# A nanobody against a phage tail assembly protein

The target was a phage tail assembly protein from Acetobacteraceae: MSLDHPPHDHTPGNAMPPWLEVNPDHSITVRLSRPYILPDTTERSTVTLREPTVADQKAFMPSGPGANARQTAEAEARFLAALADGITPSFMDGLALRDYQRLQVAFGFFLD

The starting nanobody, numbered sequentially rather than by an antibody scheme, was: QVQLVESGGGLVQAGGSLRLSCAASGRSFSLYAMGWFRQAQGKEREFVATISSDGDITYYTNSVKGRFTISRDDATNTVYLQMNSLKPEDTAIYYCAAYYLLSLLNADSEELYRYWGQGTQVTVSS

Modelled complex:
């Protein structure tokens, strides 16, 4: 039961992806599809997001109606980076799109 | 904790119009981006359209641009898909879906959407 792509694309509901783990402290750990080498030469293959607070949401919401798609995407990346220990917006910009999507999916589990 | 129910499907002649509705219940509809997907018989489910939580940003698959319009009404917790100039190729079960995040980046990927309706059939006759 480890093939995650074709059957899971067509099964609605609350299924937990195999690359996602909710921790006892309510943080969420995401396995990335491959390791990334940081400028300090260390390797990173997971990202752990702490549970966001109302203050976090207020701090990172785009201002006002009318924010364009680019501004909103930038605000989202900054928000996710702020939840992740040791992660910068530059690291987020360097993720493969599939791995950024994993962080987006993980964030949705905080609202369960 | 969000429940979605689609309505408005039916039989329509090619060139006609149809408006789908998706009523949301549960927590905080205004926090969710909302999307429509469709699945034709014998095919994989495909992305149709998404609208951001504040309603300001929309994204459409190429085959429906200019013909379909997604909109939302937070006062009634409802998302709509206005479908004009319908073609037989638009025949499918249409699903409403929701996810929580700020942007529409990757909004065409089913994996992003946590909550799904059960679908409504649209049939376009030639």
């Amino acid at each position: 039961m480890s093939l995650d792509h074709p059957p899971h694309d067509h099964t609605p509901g609350n299924a937990m992806p195999p690359w996602l783990e909710v921790n006892p402290d309510h943080s969420i750990t995401v396995r990335l599809s491959r390791p990334y080498i940081l400028p300090d030469t260390t390797e990173r293959s997971t990202v752990t997001l702490r549970e966001p607070t109302v203050a976090d949401q207020k701090a990172f919401m785009p201002s006002g109606p009318g924010a364009n798609a680019r501004q909103t995407a930038e605000a989202e990346a900054r928000f996710l980076a702020a939840l992740a220990d040791g992660i910068t917006p530059s690291f987020m910009d360097g993720l493969a799109l599939r791995d950024y999507q994993r962080l987006q999916v993980a964030f949705g589990f905080f609202l369960d | 904790q969000v429940q979605l129910v689609e309505s408005g499907g039916g039989l329509v002649q090619a060139g006609g119009s149809l408006r789908l509705s998706c009523a949301a219940s549960g927590r905080s509809f205004s926090l969710y981006a909302m999307g429509w997907f469709r699945q034709a018989q014998g095919k994989e489910r495909e992305f149709v359209a998404t609208i951001s939580s504040d309603g300001d940003i929309t994204y459409y698959t190429n085959s429906v641009k200019g013909r379909f319009t997604i909109s939302r009404d937070d006062a009634t917790n409802t998302v709509y898909l206005q479908m004009n100039s319908l073609k037989p190729e638009d025949t499918a079960i249409y699903y409403c879906a929701a996810y929580y995040l700020l942007s529409l980046l990757n909004a065409d990927s089913e994996e992003l959407y946590r909550y799904w309706g059960q679908g409504t059939q649209v049939t376009v006759s030639s």

Every structure here was predicted, and every binding outcome was inferred from those models rather than measured.

## The CDR3 loop

The first mutant changed the binder's CDR3 with L to M at position 105, S to T at 109, E to Y at 110 and R to Q at 114. L105 had touched target Y100 and Q104, S109 had hydrogen-bonded to target Q101, and E110 had no steady partner. R114 had met target N14 and F109 and formed a salt bridge with D112. Predicted binding was impaired, and the starting design stayed. No reliable pose emerged, so no single mutation could be blamed.

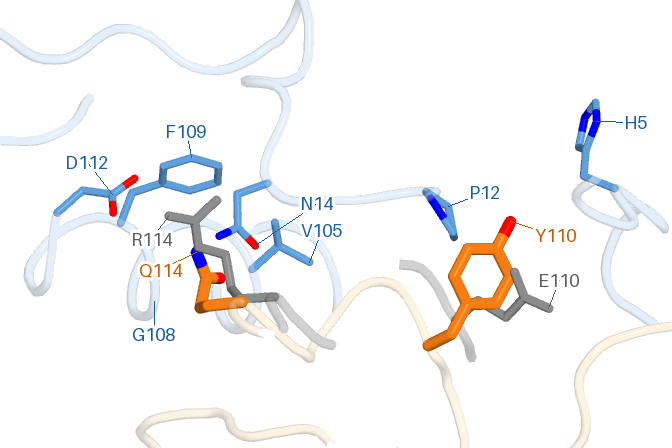
R to Q at 114 and E to Y at 110 near target N14, F109 and D112, with old side chains gray, new ones orange and target residues blue. Only one of the repeated predictions is pictured each time, with dashes for its possible hydrogen bonds; some don't hold up in repeat predictions, and the text doesn't count them.

Next came L to P at position 102, where the leucine had packed against target M61, P62 and E76. This mutation tightened modelled binding and was carried forward. The proline rested on target T72 and E76, while binder L112 lost target V105. Since proline restricts the backbone, it may have held CDR3 in a suitable shape.

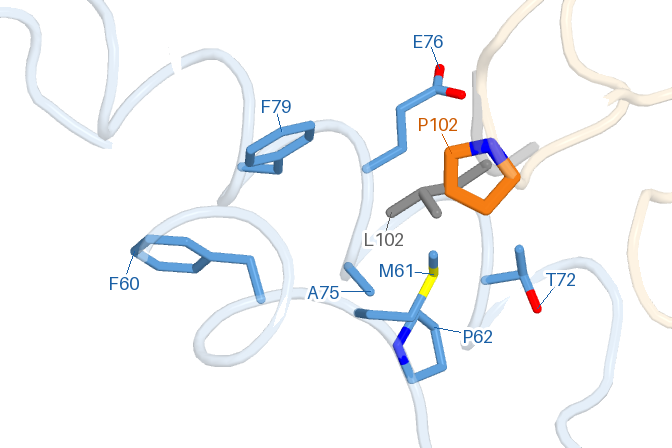
L to P at 102 with target M61, P62, T72 and E76.

L to Y at position 105 replaced the leucine that lay on target Y100 and bonded through its backbone to Q104. This form was predicted to grip less tightly than the best design so far. The tyrosine kept both contacts and reached target L97, but binder R114 lost its hydrogen bond to target N14. The ring may have nudged the loop out of place.

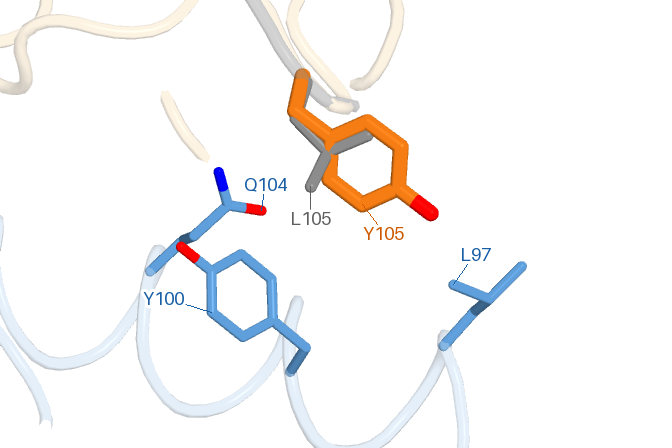
L to Y at 105 with target L97, Y100 and Q104.

L to Y at position 101 altered a residue nestled among target E76, F79, Q104 and F107. The computed grip loosened. The tyrosine found no steady contact, suggesting that it was too large or polar for this partly aromatic pocket.

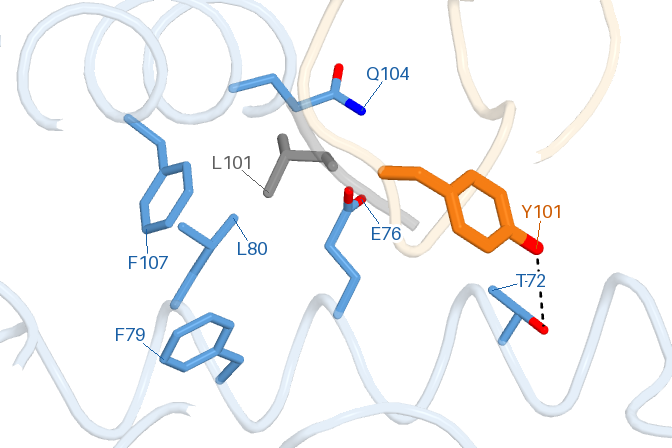
L to Y at 101 with target E76, F79, Q104 and F107.

Another mutant combined P to R at position 102, S to G at 103, S to H at 109 and Y to R at 113. P102 and S103 had packed on target T72 and E76, with S103 also hydrogen-bonding to E76. S109 had bonded to target Q101, and Y113 had grazed G13. The combination presumably made the binder far inferior to the best design so far. The model could not place it with confidence; losing the proline and the serine hydroxyl together was one possible cause.

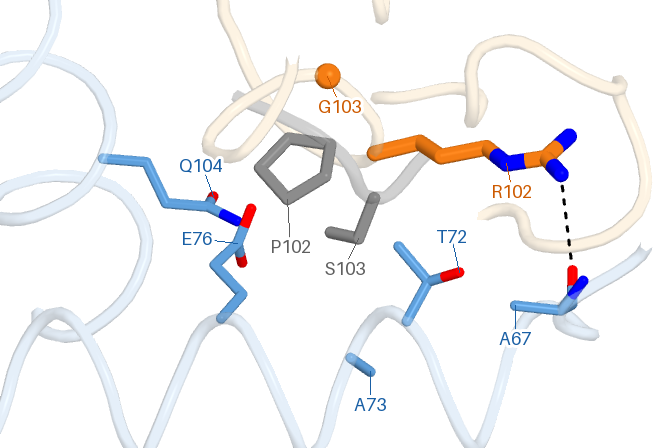
P to R at 102 and S to G at 103 with target T72, A73 and E76.

## CDR2 and the CDR3 contacts

In CDR2, I to L at position 57 changed a residue lying on target N68 and A69. In silico this looked like an upgrade, and it was kept. Leucine held both contacts and added target T72, although binder R114 lost its bond to target N14. Branching farther from the backbone probably let it reach along the target helix.

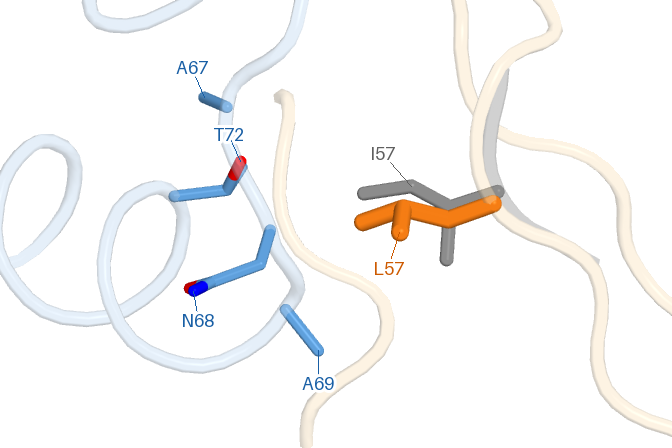
I to L at 57 with target N68, A69 and T72.

Back in CDR3, S to D at position 109 replaced a serine that now only brushed target Q101. Predicted binding suffered, even though the aspartate hydrogen-bonded to Q101. Another negative charge beside binder D108, E110 and E111 may have cost more than the bond returned.

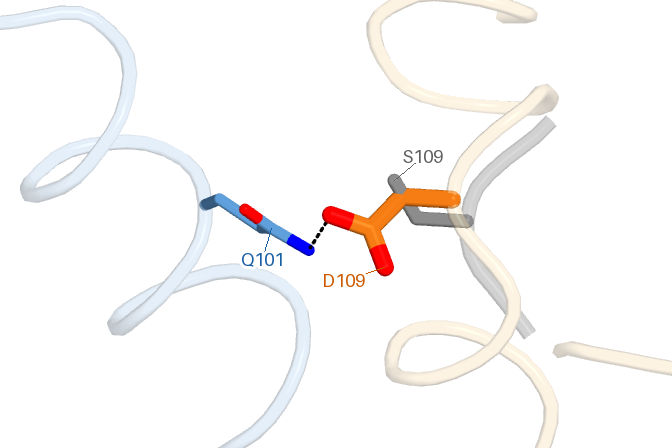
S to D at 109 with target Q101.

L to F at position 101 exchanged the leucine packed on target E76, Q104 and F107. Engineered into the best design so far, it greatly loosened modelled binding. The ring added target F79 and L80, but binder P102 lost its packing on target E76, and binder S103 its backbone bond to that residue. Like tyrosine, phenylalanine seemed too bulky here, in this case fitting at its neighbours' expense.

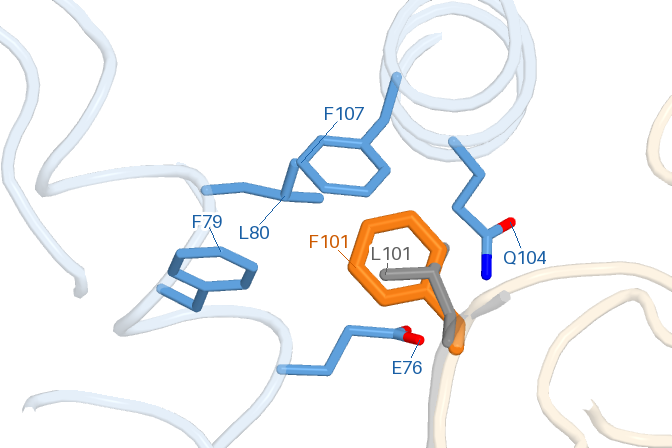
L to F at 101 with target E76, F79, L80, Q104 and F107.

P to V at position 102 replaced a proline that by then touched target P62, T72 and E76. The valine form was predicted to hold the target less tightly. It touched the same residues, so the contacts offered no explanation, though a loss of backbone restraint would fit.

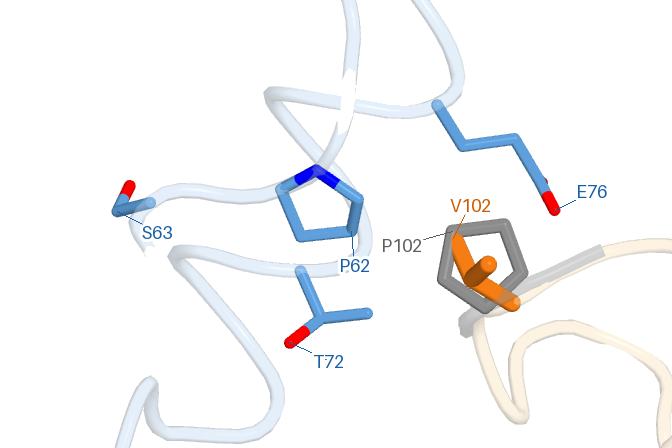
P to V at 102 with target P62, T72 and E76.

Y to I at position 113 changed a tyrosine that only skimmed target P12. The predicted grip loosened sharply, and no dependable pose remained. So faint a contact could hardly account for this; perhaps the tyrosine supported the fold of CDR3 itself.

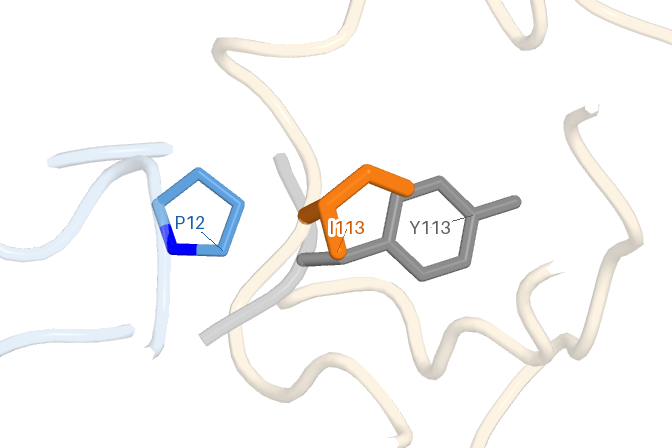
Y to I at 113 with target P12.

P to S at position 102 again replaced the proline on target P62, T72 and E76. This presumably made the binder inferior to the best design so far. Serine kept only P62, and probably gave up rigidity along with nonpolar surface.

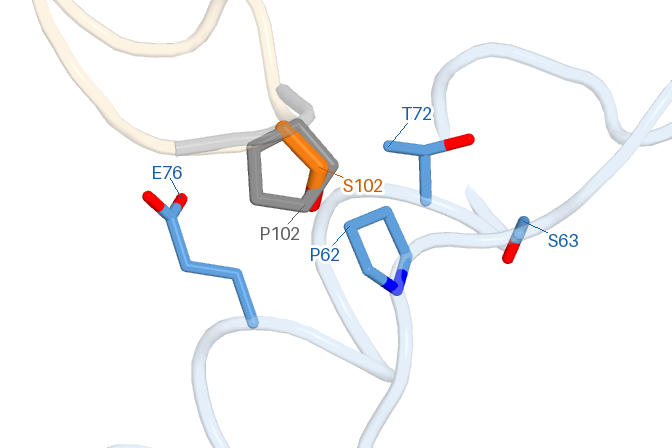
P to S at 102 with target P62, T72 and E76.

S to N at position 103 altered a serine tucked against target T72, A73 and E76, bonded to E76 through both side chain and backbone. Computationally, it looked like a large downgrade. Asparagine still bonded to E76 but lost the backbone bond and the T72 packing, and gains at binder L112 and R114 did not compensate. The longer side chain likely held the loop off the helix.

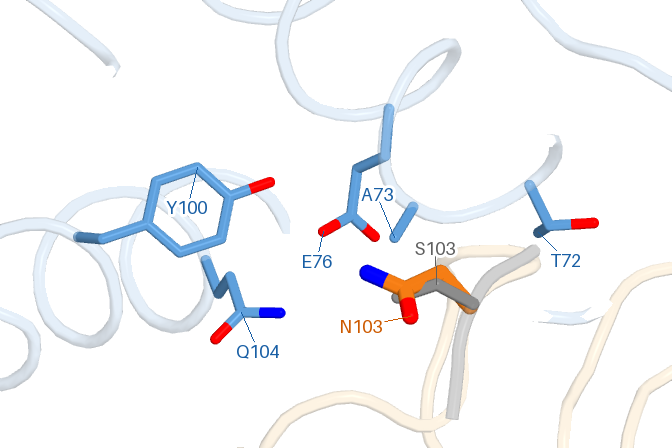
S to N at 103 with target T72, A73 and E76.

## Across the three binding loops

One mutant combined L to F at position 57, L to Y at 101, P to I at 102 and E to A at 111. L57 had covered target N68, A69 and T72; L101, target E76, Q104 and F107; and P102, target P62, T72 and E76. E111 had grazed target Q101 and V105. Binding was predicted to be impaired. Binder F57 moved to target A67 and N68, and binder Y101 made only glancing contact while binder I102 reached target F79 and F107. Binder S103 lost its backbone bond to target E76. The loop had apparently been rearranged, though no mutation was isolated.

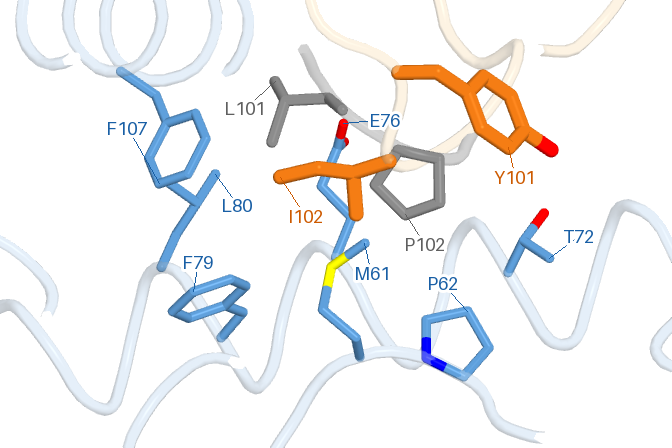
P to I at 102 and L to Y at 101 with target M61, E76, F79 and F107.

The next paired L to R at position 31 and A to S at 33, both in CDR1, with D to N at 108 and E to G at 111 in CDR3. L31 had brushed target Q57, E111 had brushed target Q101 and V105, and the others had no steady contact. Together they tightened predicted binding, and all four were carried forward. None of the new residues made firm contact, but the pose shifted. Binder Y100 gained target G108, binder N106 bonded to the backbone of target L97, and binder L112 gained target Q101, while binder P102 lost target E76. Shedding negative charge or freeing the backbone may have let the loop settle, but the credit belonged to the set.

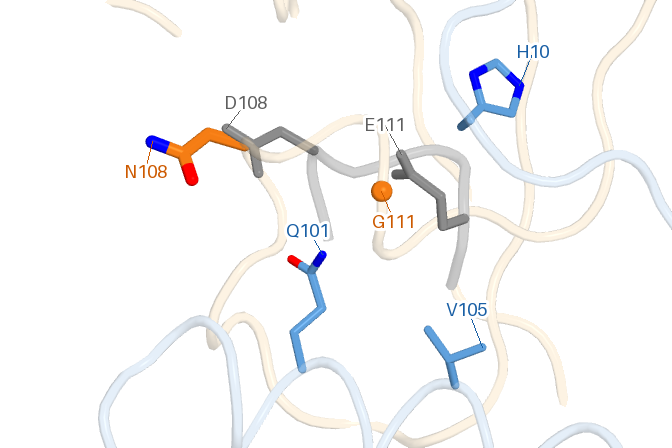
E to G at 111 and D to N at 108 with target Q101 and V105.

L to H at position 105 replaced a leucine now packed on target A73 and Y100, its backbone bonded to Q104. This form was predicted to grip far less tightly. Histidine traded target A73 for L97, and the contacts just gained by binder Y100, N106 and L112 disappeared. As with tyrosine, a flat, more polar ring seemed to seat the loop less well than leucine.

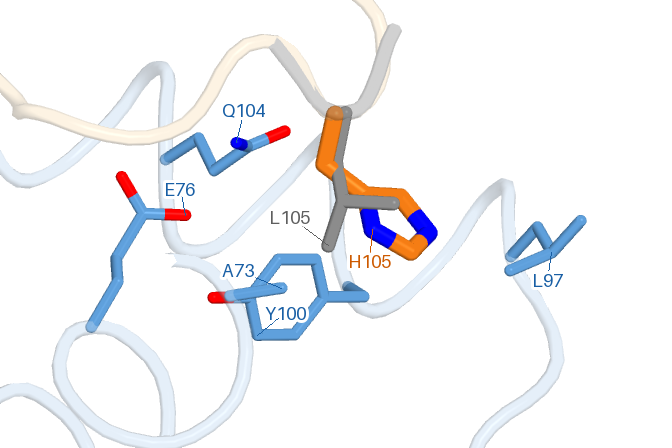
L to H at 105 with target A73, L97, Y100 and Q104.

A further mutant carried Y to D at position 100, L to Y at 105, N to Y at 106 and R to Q at 114. Binder Y100 had packed on target G108 and L111, and L105 on target A73 and Y100. N106 had bonded to target L97 and Q104, and R114 to target G13 and D112. The modelled grip loosened drastically, leaving no trustworthy pose. Changing so many anchors at once probably overwhelmed the interface.

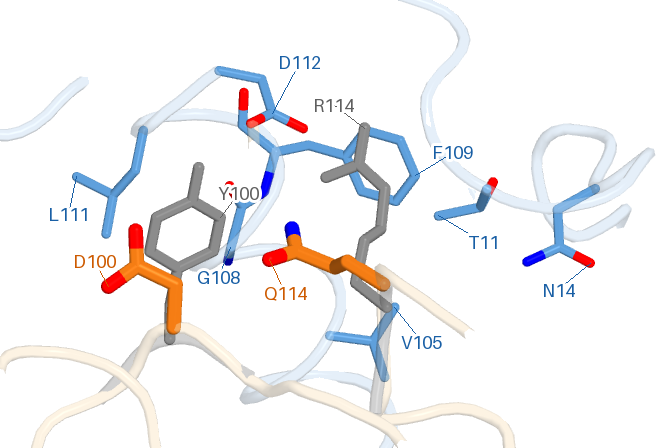
R to Q at 114 and Y to D at 100 with target G108, F109, L111 and D112.

## The whole interface

The best design overall carried R31, S33, L57, P102, N108 and G111. It had a confidently modelled interface and was predicted to bind far better than the start: QVQLVESGGGLVQAGGSLRLSCAASGRSFSRYSMGWFRQAQGKEREFVATISSDGDLTYYTNSVKGRFTISRDDATNTVYLQMNSLKPEDTAIYYCAAYYLPSLLNANSEGLYRYWGQGTQVTVSS

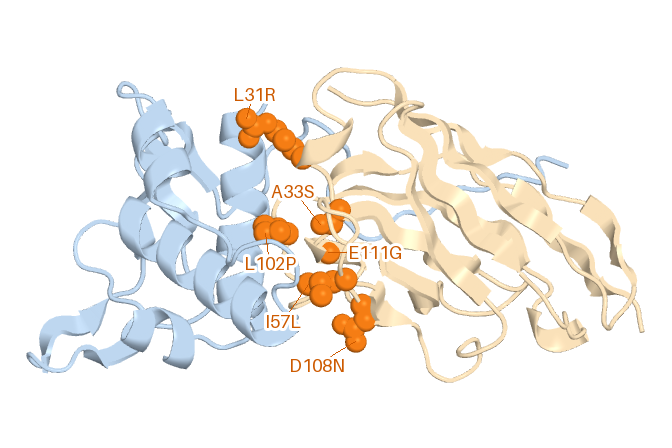
The final complex, target pale blue and binder pale orange, with side chains that differ from the start as orange spheres.

The predictions favored a CDR3 fitted closely against the target's helices. It needed leucine at 101 against target E76, Q104 and F107, a rigid proline at 102, a small hydrogen-bonding serine at 103 for target E76, and leucine at 105 on target A73 and Y100. In CDR2, leucine at 57 suited target N68, A69 and T72.

Binder Y100, N106 and R114 supplied packing, hydrogen bonds and the salt bridge to target D112, though none was tested alone. Binder Y113 mattered despite scarcely touching the target. The models disfavored aromatic rings at 101 and 105, a longer side chain at 103 and an acid at 109. Extra contacts at one position often failed to help, especially when its neighbours lost theirs.